# Mutating an antibody Fv against a Capnocytophaga TerB family tellurite resistance protein

Target sequence: MMTDRKQLLLDLILLRGKTQDIKKELSKYSWDSVSPIVKIDTQSMIFVLTKYIKGEISTDELEEWANLVECRDDIEIPSLIQEFIFELANPEINGDITKKKVNDYVKALECENI

Starting Fv: VH: QVQLQESGPGLVKPSETLSLTCTVSGFSISLYYWHWVRQAPGKGLEWLGVINSDGTTNYNTPFTSRLTISVDTSKNQFSLKLSSVTAADTAVYYCARDYLTYFDHWGQGTLVTVSS VL: EIVLTQSPDFQSVTPKEKVTITCRASQSVDGFLHWYQQKPDQSPKLLIKHADLLQSGIPSRFSGSGSGTDFTLTINSLEAEDAATYYCQQGIDYPYTFGQGTKLEIK

Predicted starting complex, target first:
């Protein structure tokens, strides 16, 4: 039974399941979208960052998630969230991912209330 | 508006099972982390355990053999069962949402008395 | 298990005065230290999250500071309604733990 595209994108945004499995299922749909199907909001972003802070996902898994989300046209990403996703996806440019850095992102997201 | 409400019997006999349900409204229980915390009369707060959105649990060490936390996503509820209770389990029991390692919403609490 | 030790256990305070409560952790909790207020017969209420970030709706007279093992909650100008028990809580590792509490009373 195939999960529909919107549900797969929501699972990706919330990191519900392994990124490789979600990526595999999403490959059955066109990459091209005229408009976004889903949006990352502050709550969703904080939920994934919390998985990292609690140790449920590794630094590499958070980076992989950030890369997968950044590359998709069918996910709407607010500008502050996009900035943090870019930084997480590019640790060679922006420095290593740490709990302190991720907590700083959470503090910024809570202050913006977006 | 996120709201949490505990429900269940207020009186439990020794050696029986304490059973409570937390009903969540205004937010999906399939996100974030859901905890039980208790407070014995005149005492401080004691963390009991957590259930994650994926159904996995972590229990405080003294309770690992007696505590079960479960979730029912169709009812937007999570539950506590504490077996083999004694008078030492008399407390106010709170359910709470862990938003980012802190408890931003708490139920009003329910007193459970363990007495013959 | 991370033990949190609050000081003082109890303090009787005059309105308008500054109150300082400390919380010391048995090992580093980084910035994952949170403060709650609990009035008699009420649920705990979040005041300060992540050591120094004021929760929405909490009066600005409350502030927090610290990192690692040593943390402080400050009430700059105590009001009568601030009579309560205050708890710190660490969120870095399970089991989550609370300090033993600090009870503030009005003189």

The site was mostly helical, with a nonpolar patch (Ile46, Phe47, Ile53, Val106) among charged residues (Arg16, Lys54, Glu56, Lys107, Glu110). Binder residues carry H: or L: for the heavy or light chain, target residues have no prefix, and numbering is sequential along each chain. All structures and binding outcomes here were computed, not measured. Each mutant was made from the best design so far, called the parent.

## H:p.Tyr99Pro + L:p.Lys49Tyr

The call for this pair: predicted binding was far down. H:Tyr99 in CDR-H3 had rested against Ile46, while framework residue L:Lys49 grazed Glu110. The mutant could not be placed reliably. Proline may have distorted the loop, but neither mutation was tested alone.

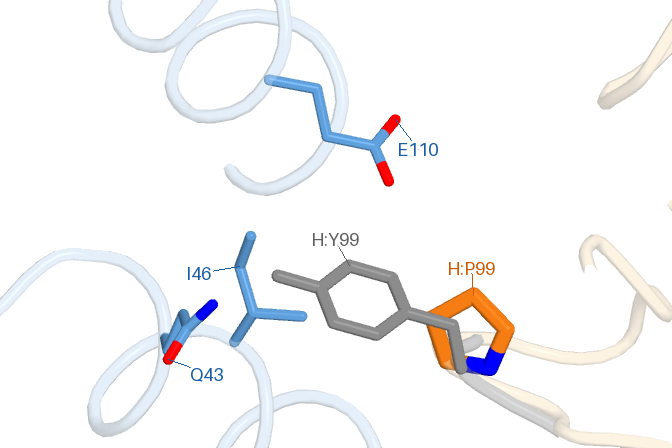
H:p.Tyr99Pro near Gln43, Ile46 and Glu110, with the old side chain gray, the new one orange and target residues blue. Dashes in these pictures mark polar contacts in a single prediction; the text counts only contacts that most of the models share.

## H:p.Tyr33Glu + L:p.Phe32Leu

In two words, the prediction was much worse. H:Tyr33 in CDR-H1 had contacted Phe47, Thr50 and Lys54 and hydrogen-bonded to Glu56; L:Phe32 in CDR-L1 had covered Ile53 and Asn103. No dependable complex emerged, plausibly because two rings were lost and a carboxylate was introduced near Glu56.

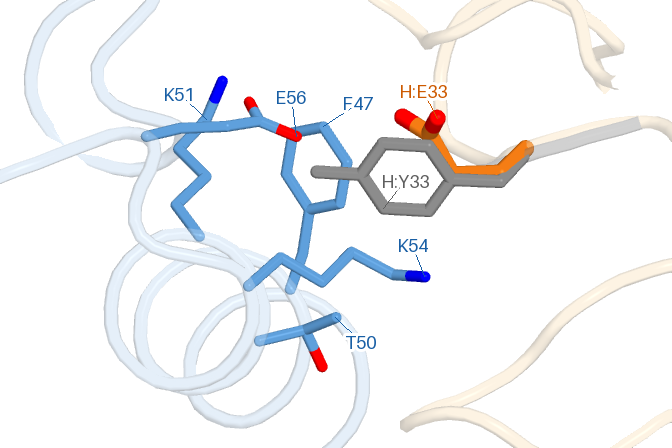
H:p.Tyr33Glu overlaid on the parent's pose, near Phe47, Thr50, Lys54 and Glu56.

## H:p.Asn52His + H:p.Ser53Leu

As for these CDR-H2 mutations, modelled binding was essentially unaffected, and the parent stayed. Two glancing contacts became a histidine hydrogen bond to Glu56 and leucine packing against Phe47. However, CDR-H1 lost contacts with Arg16 and Leu14, which may have cancelled the gains.

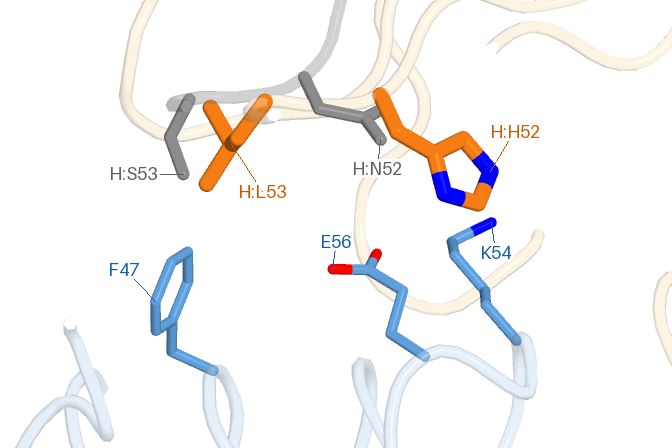
H:p.Asn52His + H:p.Ser53Leu with Phe47, Lys54 and Glu56.

## H:p.Leu31Tyr

With this mutation, the Fv was predicted to bind less readily. The CDR-H1 leucine had lain against Leu14, whereas tyrosine left the binding geometry uncertain. The larger, more polar ring may have fitted that spot poorly.

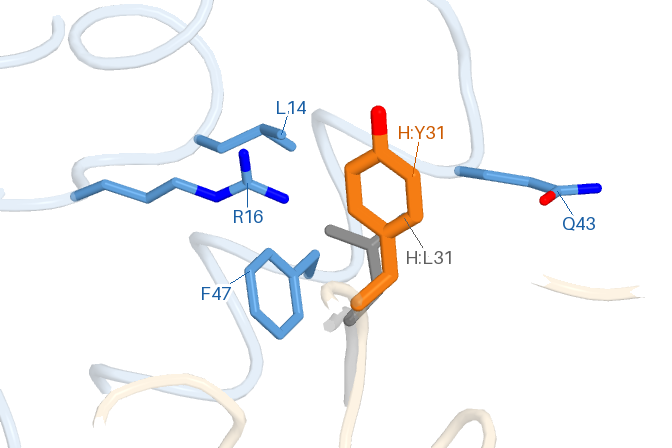
H:p.Leu31Tyr beside Leu14, Arg16, Gln43 and Phe47.

## H:p.Phe27Leu + L:p.Ile92Asp

Here the call was that predicted binding went up, and both mutations were carried forward. In CDR-L3, L:Ile92 had lacked a stable partner; aspartate made a salt bridge and a backbone hydrogen bond with Lys99. In CDR-H1, H:Leu27 gave up phenylalanine's faint contact with Gln43. Elsewhere, H:Asp54 gained salt bridges to Arg16 and Lys51. Charge pairing was a plausible cause, though this mutant could not separate the two mutations.

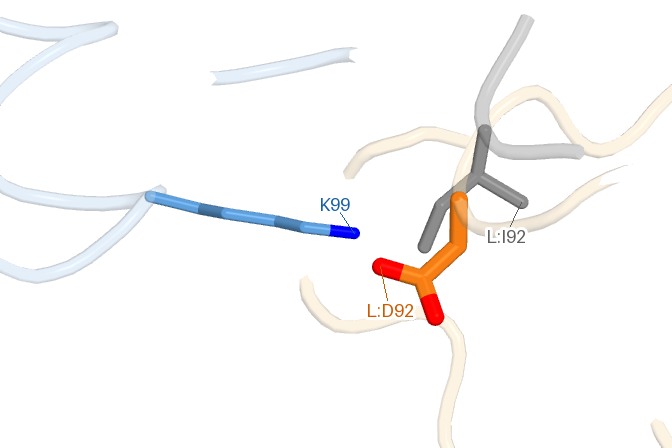
L:p.Ile92Asp beside Lys99.

## H:p.Leu31Gly

Summed up, the computed result was far worse. Leucine had touched Leu14, Gln43 and Phe47 in this parent, but glycine only brushed Phe47, and the H:Asp54 bridge to Arg16 disappeared. Together with the tyrosine result, this suggested a preference for a medium-sized aliphatic side chain.

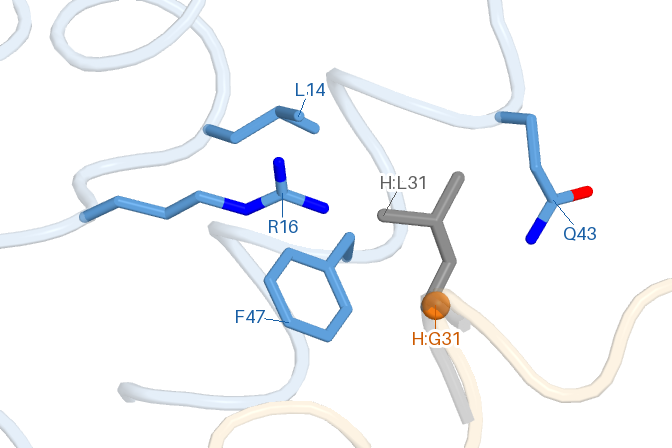
H:p.Leu31Gly with Leu14, Arg16, Gln43 and Phe47.

## H:p.Tyr33Ser + L:p.Tyr96Trp

For this pair, predicted binding suffered badly, with no trustworthy pose. Serine was probably too short to replace the H:Tyr33 contacts with Phe47, Thr50, Lys54 and Glu56. In CDR-L3, tryptophan lacked the hydroxyl of L:Tyr96, a hydrogen-bond partner of Lys54. Either loss could have been responsible.

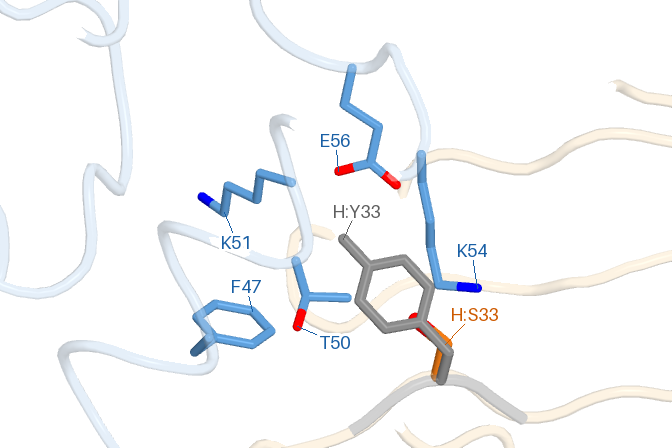
H:p.Tyr33Ser overlaid on the parent's pose, near Phe47, Thr50, Lys54 and Glu56.

## H:p.Ser53Glu + H:p.Asp98Ala

Carrying these mutations, the Fv was expected to bind far less readily. H:Ser53 had only skimmed Arg16 and Phe47, whereas H:Asp98 in CDR-H3 had formed a salt bridge with Lys54. Losing that bridge seemed the likelier cause, but the mutant gave no reliable structure to inspect.

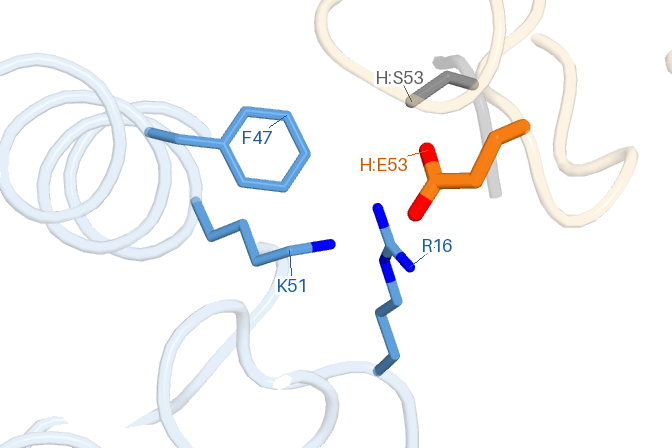
H:p.Ser53Glu near Arg16, Phe47 and Lys51.

## H:p.Asp54Gly + H:p.Tyr99Phe

The call on these two: modelled binding was down. Glycine removed the CDR-H2 salt bridges to Arg16 and Lys51. H:Phe99 still met Ile46 but lost tyrosine's hydrogen bond to Glu110, which paired with H:Tyr102 and L:Lys49 instead. H:Leu31 also lost its packing, so no single cause could be assigned.

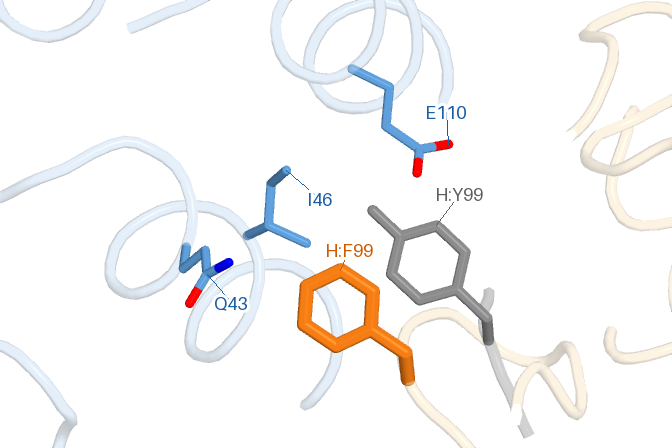
H:p.Tyr99Phe with Gln43, Ile46 and Glu110.

## H:p.Asn52Asp + H:p.Ser53Asn

Put briefly, the prediction was much worse. H:Asn52 had made only marginal contact with Glu56, as had H:Ser53 with Arg16 and Phe47, yet the mutant found no convincing placement. Repulsion between the new aspartate and Glu56 was one possible explanation.

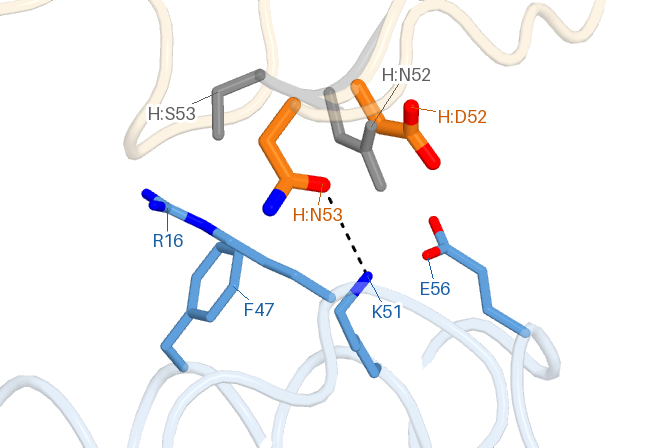
H:p.Asn52Asp + H:p.Ser53Asn near Arg16, Phe47, Lys51 and Glu56.

## L:p.Tyr96Gly

With this substitution, computed binding suffered. Glycine could not keep tyrosine's hydrogen bond to Lys54, and H:Tyr33 also stopped packing against that lysine. New H:Leu100 contacts with Ile46 and Glu110 apparently did not compensate, suggesting that the residues surrounding Lys54 mattered.

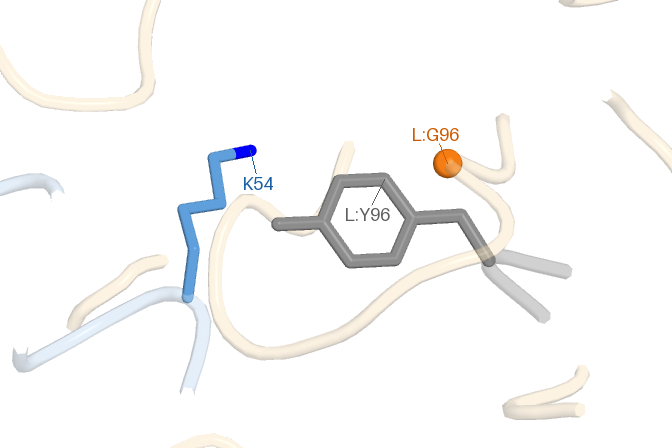
L:p.Tyr96Gly beside Lys54.

## H:p.Asn52Gly

This mutant was predicted to bind less readily. Asparagine's light contact with Glu56 vanished, while H:Asp54 lost its Arg16 bridge and sat close to the like-charged Glu56. Glycine may have loosened CDR-H2, where the earlier histidine had still offered Glu56 a polar partner.

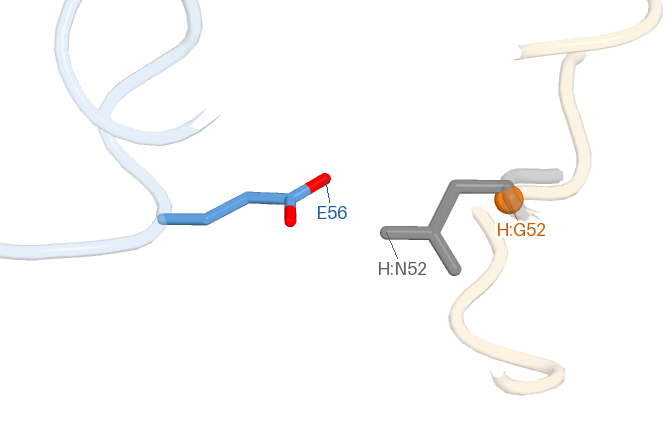
H:p.Asn52Gly beside Glu56.

## H:p.Leu100Tyr

The call for this CDR-H3 mutation: predicted binding was up, and it became the parent. Leucine had rested on Val106 alone. Tyrosine also reached Ile46, Thr50 and Ile53, hydrogen-bonded to Asn103 and made a backbone hydrogen bond with Lys54. A broad ring with a polar tip seemed well suited to a nonpolar patch with a polar edge.

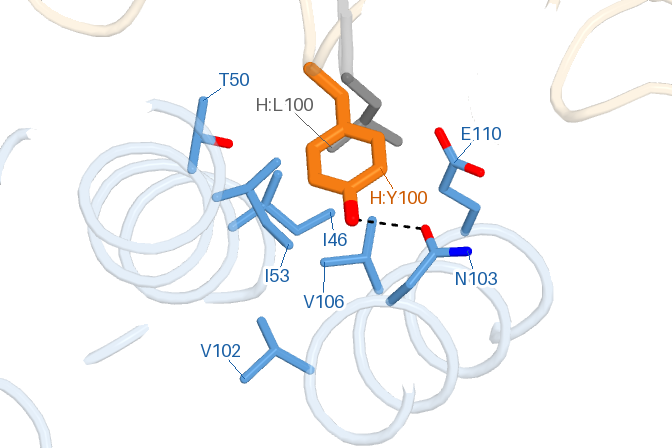
H:p.Leu100Tyr among Ile46, Thr50, Ile53, Asn103 and Val106.

## H:p.Ser30Gln

In a word, the prediction was neutral, so serine stayed. Both residues made a backbone hydrogen bond with Arg16 from CDR-H1, which probably left the side chain with little influence.

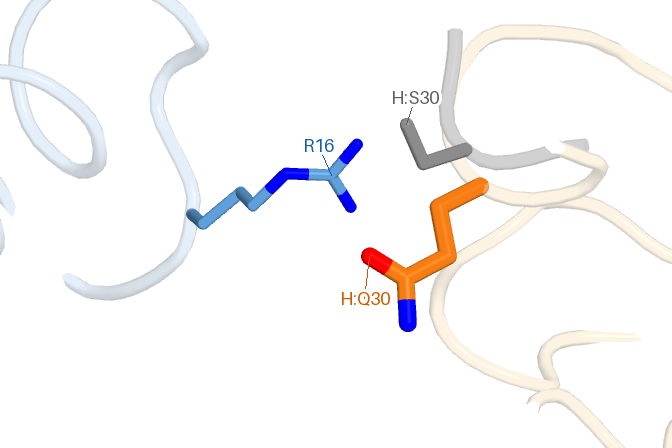
H:p.Ser30Gln beside Arg16.

## H:p.Tyr32Phe

As for this CDR-H1 mutation, modelled binding improved, and it was kept. Tyrosine had touched and hydrogen-bonded to Gln43. Phenylalanine gave up the bond but lay against both Gln43 and Phe47, and H:Leu31 regained contact with Phe47. Nonpolar packing appeared to be worth more here than the hydroxyl.

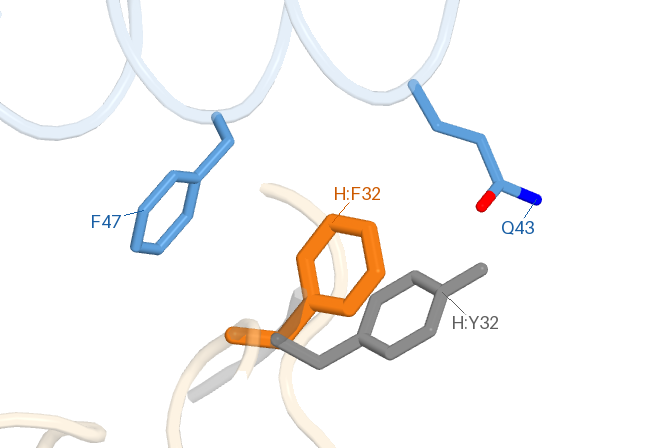
H:p.Tyr32Phe with Gln43 and Phe47.

## H:p.Leu27Phe

After this reversion, the Fv was expected to bind about as before, so leucine stayed. Phenylalanine packed against Gln43, where leucine had no lasting contact, to no clear benefit. That pointed to L:p.Ile92Asp as the source of the earlier joint gain, although the background had since changed.

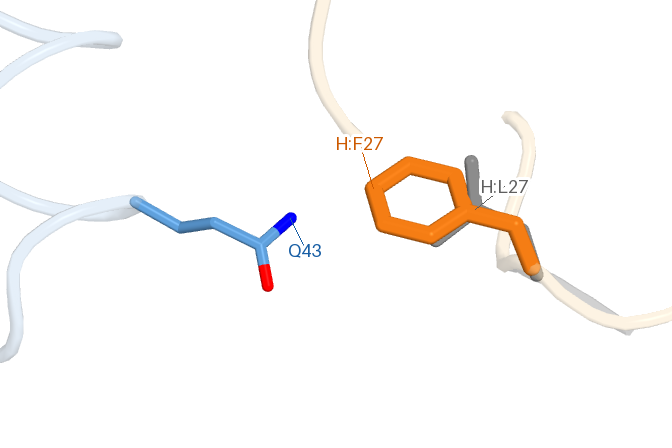
H:p.Leu27Phe beside Gln43.

## H:p.Tyr100Arg

The call here: predicted binding was far down. Arginine lay along Val106 and Lys107 and formed a salt bridge with Glu110, but abandoned Ile46, Thr50, Ile53 and the Asn103 hydrogen bond. An added charge pair apparently could not replace the ring's coverage of that patch.

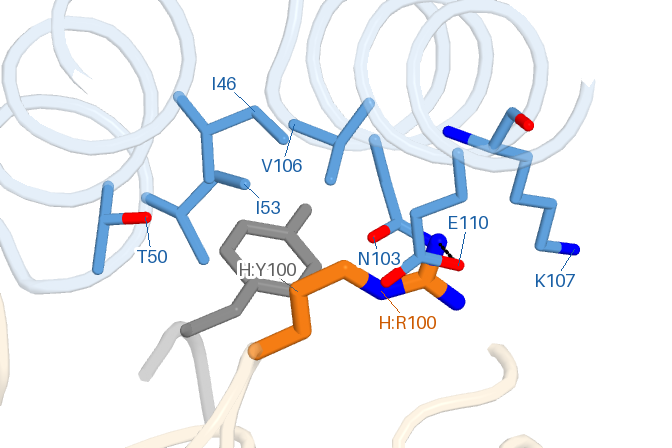
H:p.Tyr100Arg among Ile46, Ile53, Asn103, Val106, Lys107 and Glu110.

## The resulting design and what the target wants

The best design carried H:p.Phe27Leu + H:p.Tyr32Phe + H:p.Leu100Tyr + L:p.Ile92Asp. It was predicted to bind far better than the starting Fv, with a confidently modelled interface.

Final Fv: VH: QVQLQESGPGLVKPSETLSLTCTVSGLSISLFYWHWVRQAPGKGLEWLGVINSDGTTNYNTPFTSRLTISVDTSKNQFSLKLSSVTAADTAVYYCARDYYTYFDHWGQGTLVTVSS VL: EIVLTQSPDFQSVTPKEKVTITCRASQSVDGFLHWYQQKPDQSPKLLIKHADLLQSGIPSRFSGSGSGTDFTLTINSLEAEDAATYYCQQGDDYPYTFGQGTKLEIK

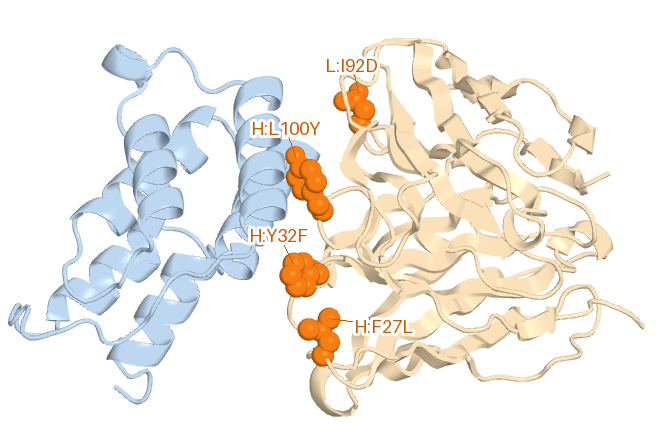
The final complex, with the target pale blue, the binder pale orange and side chains differing from the start as orange spheres.

The predictions favored well-fitted packing over the helices: tyrosine at H:100 spanning Ile46, Thr50, Ile53 and Val106 while bonding to Asn103, phenylalanine at H:32 against Phe47, and leucine at H:31 against Leu14 and Phe47.

They also favored matched polar partners, including aspartate at L:92 for Lys99 and a neutral hydrogen-bond donor at H:52 for Glu56. Lys54 was best left surrounded by H:Tyr33, H:Asp98, L:Tyr94 and L:Tyr96, although only the last was mutated alone. H:27 and H:30 tolerated the alternatives tried.

The predictions argued against glycine at H:31, H:52 or L:96, tyrosine at H:31 and arginine at H:100. On the weaker evidence of paired mutations, they also discouraged proline at H:99 and acidic side chains facing Glu56.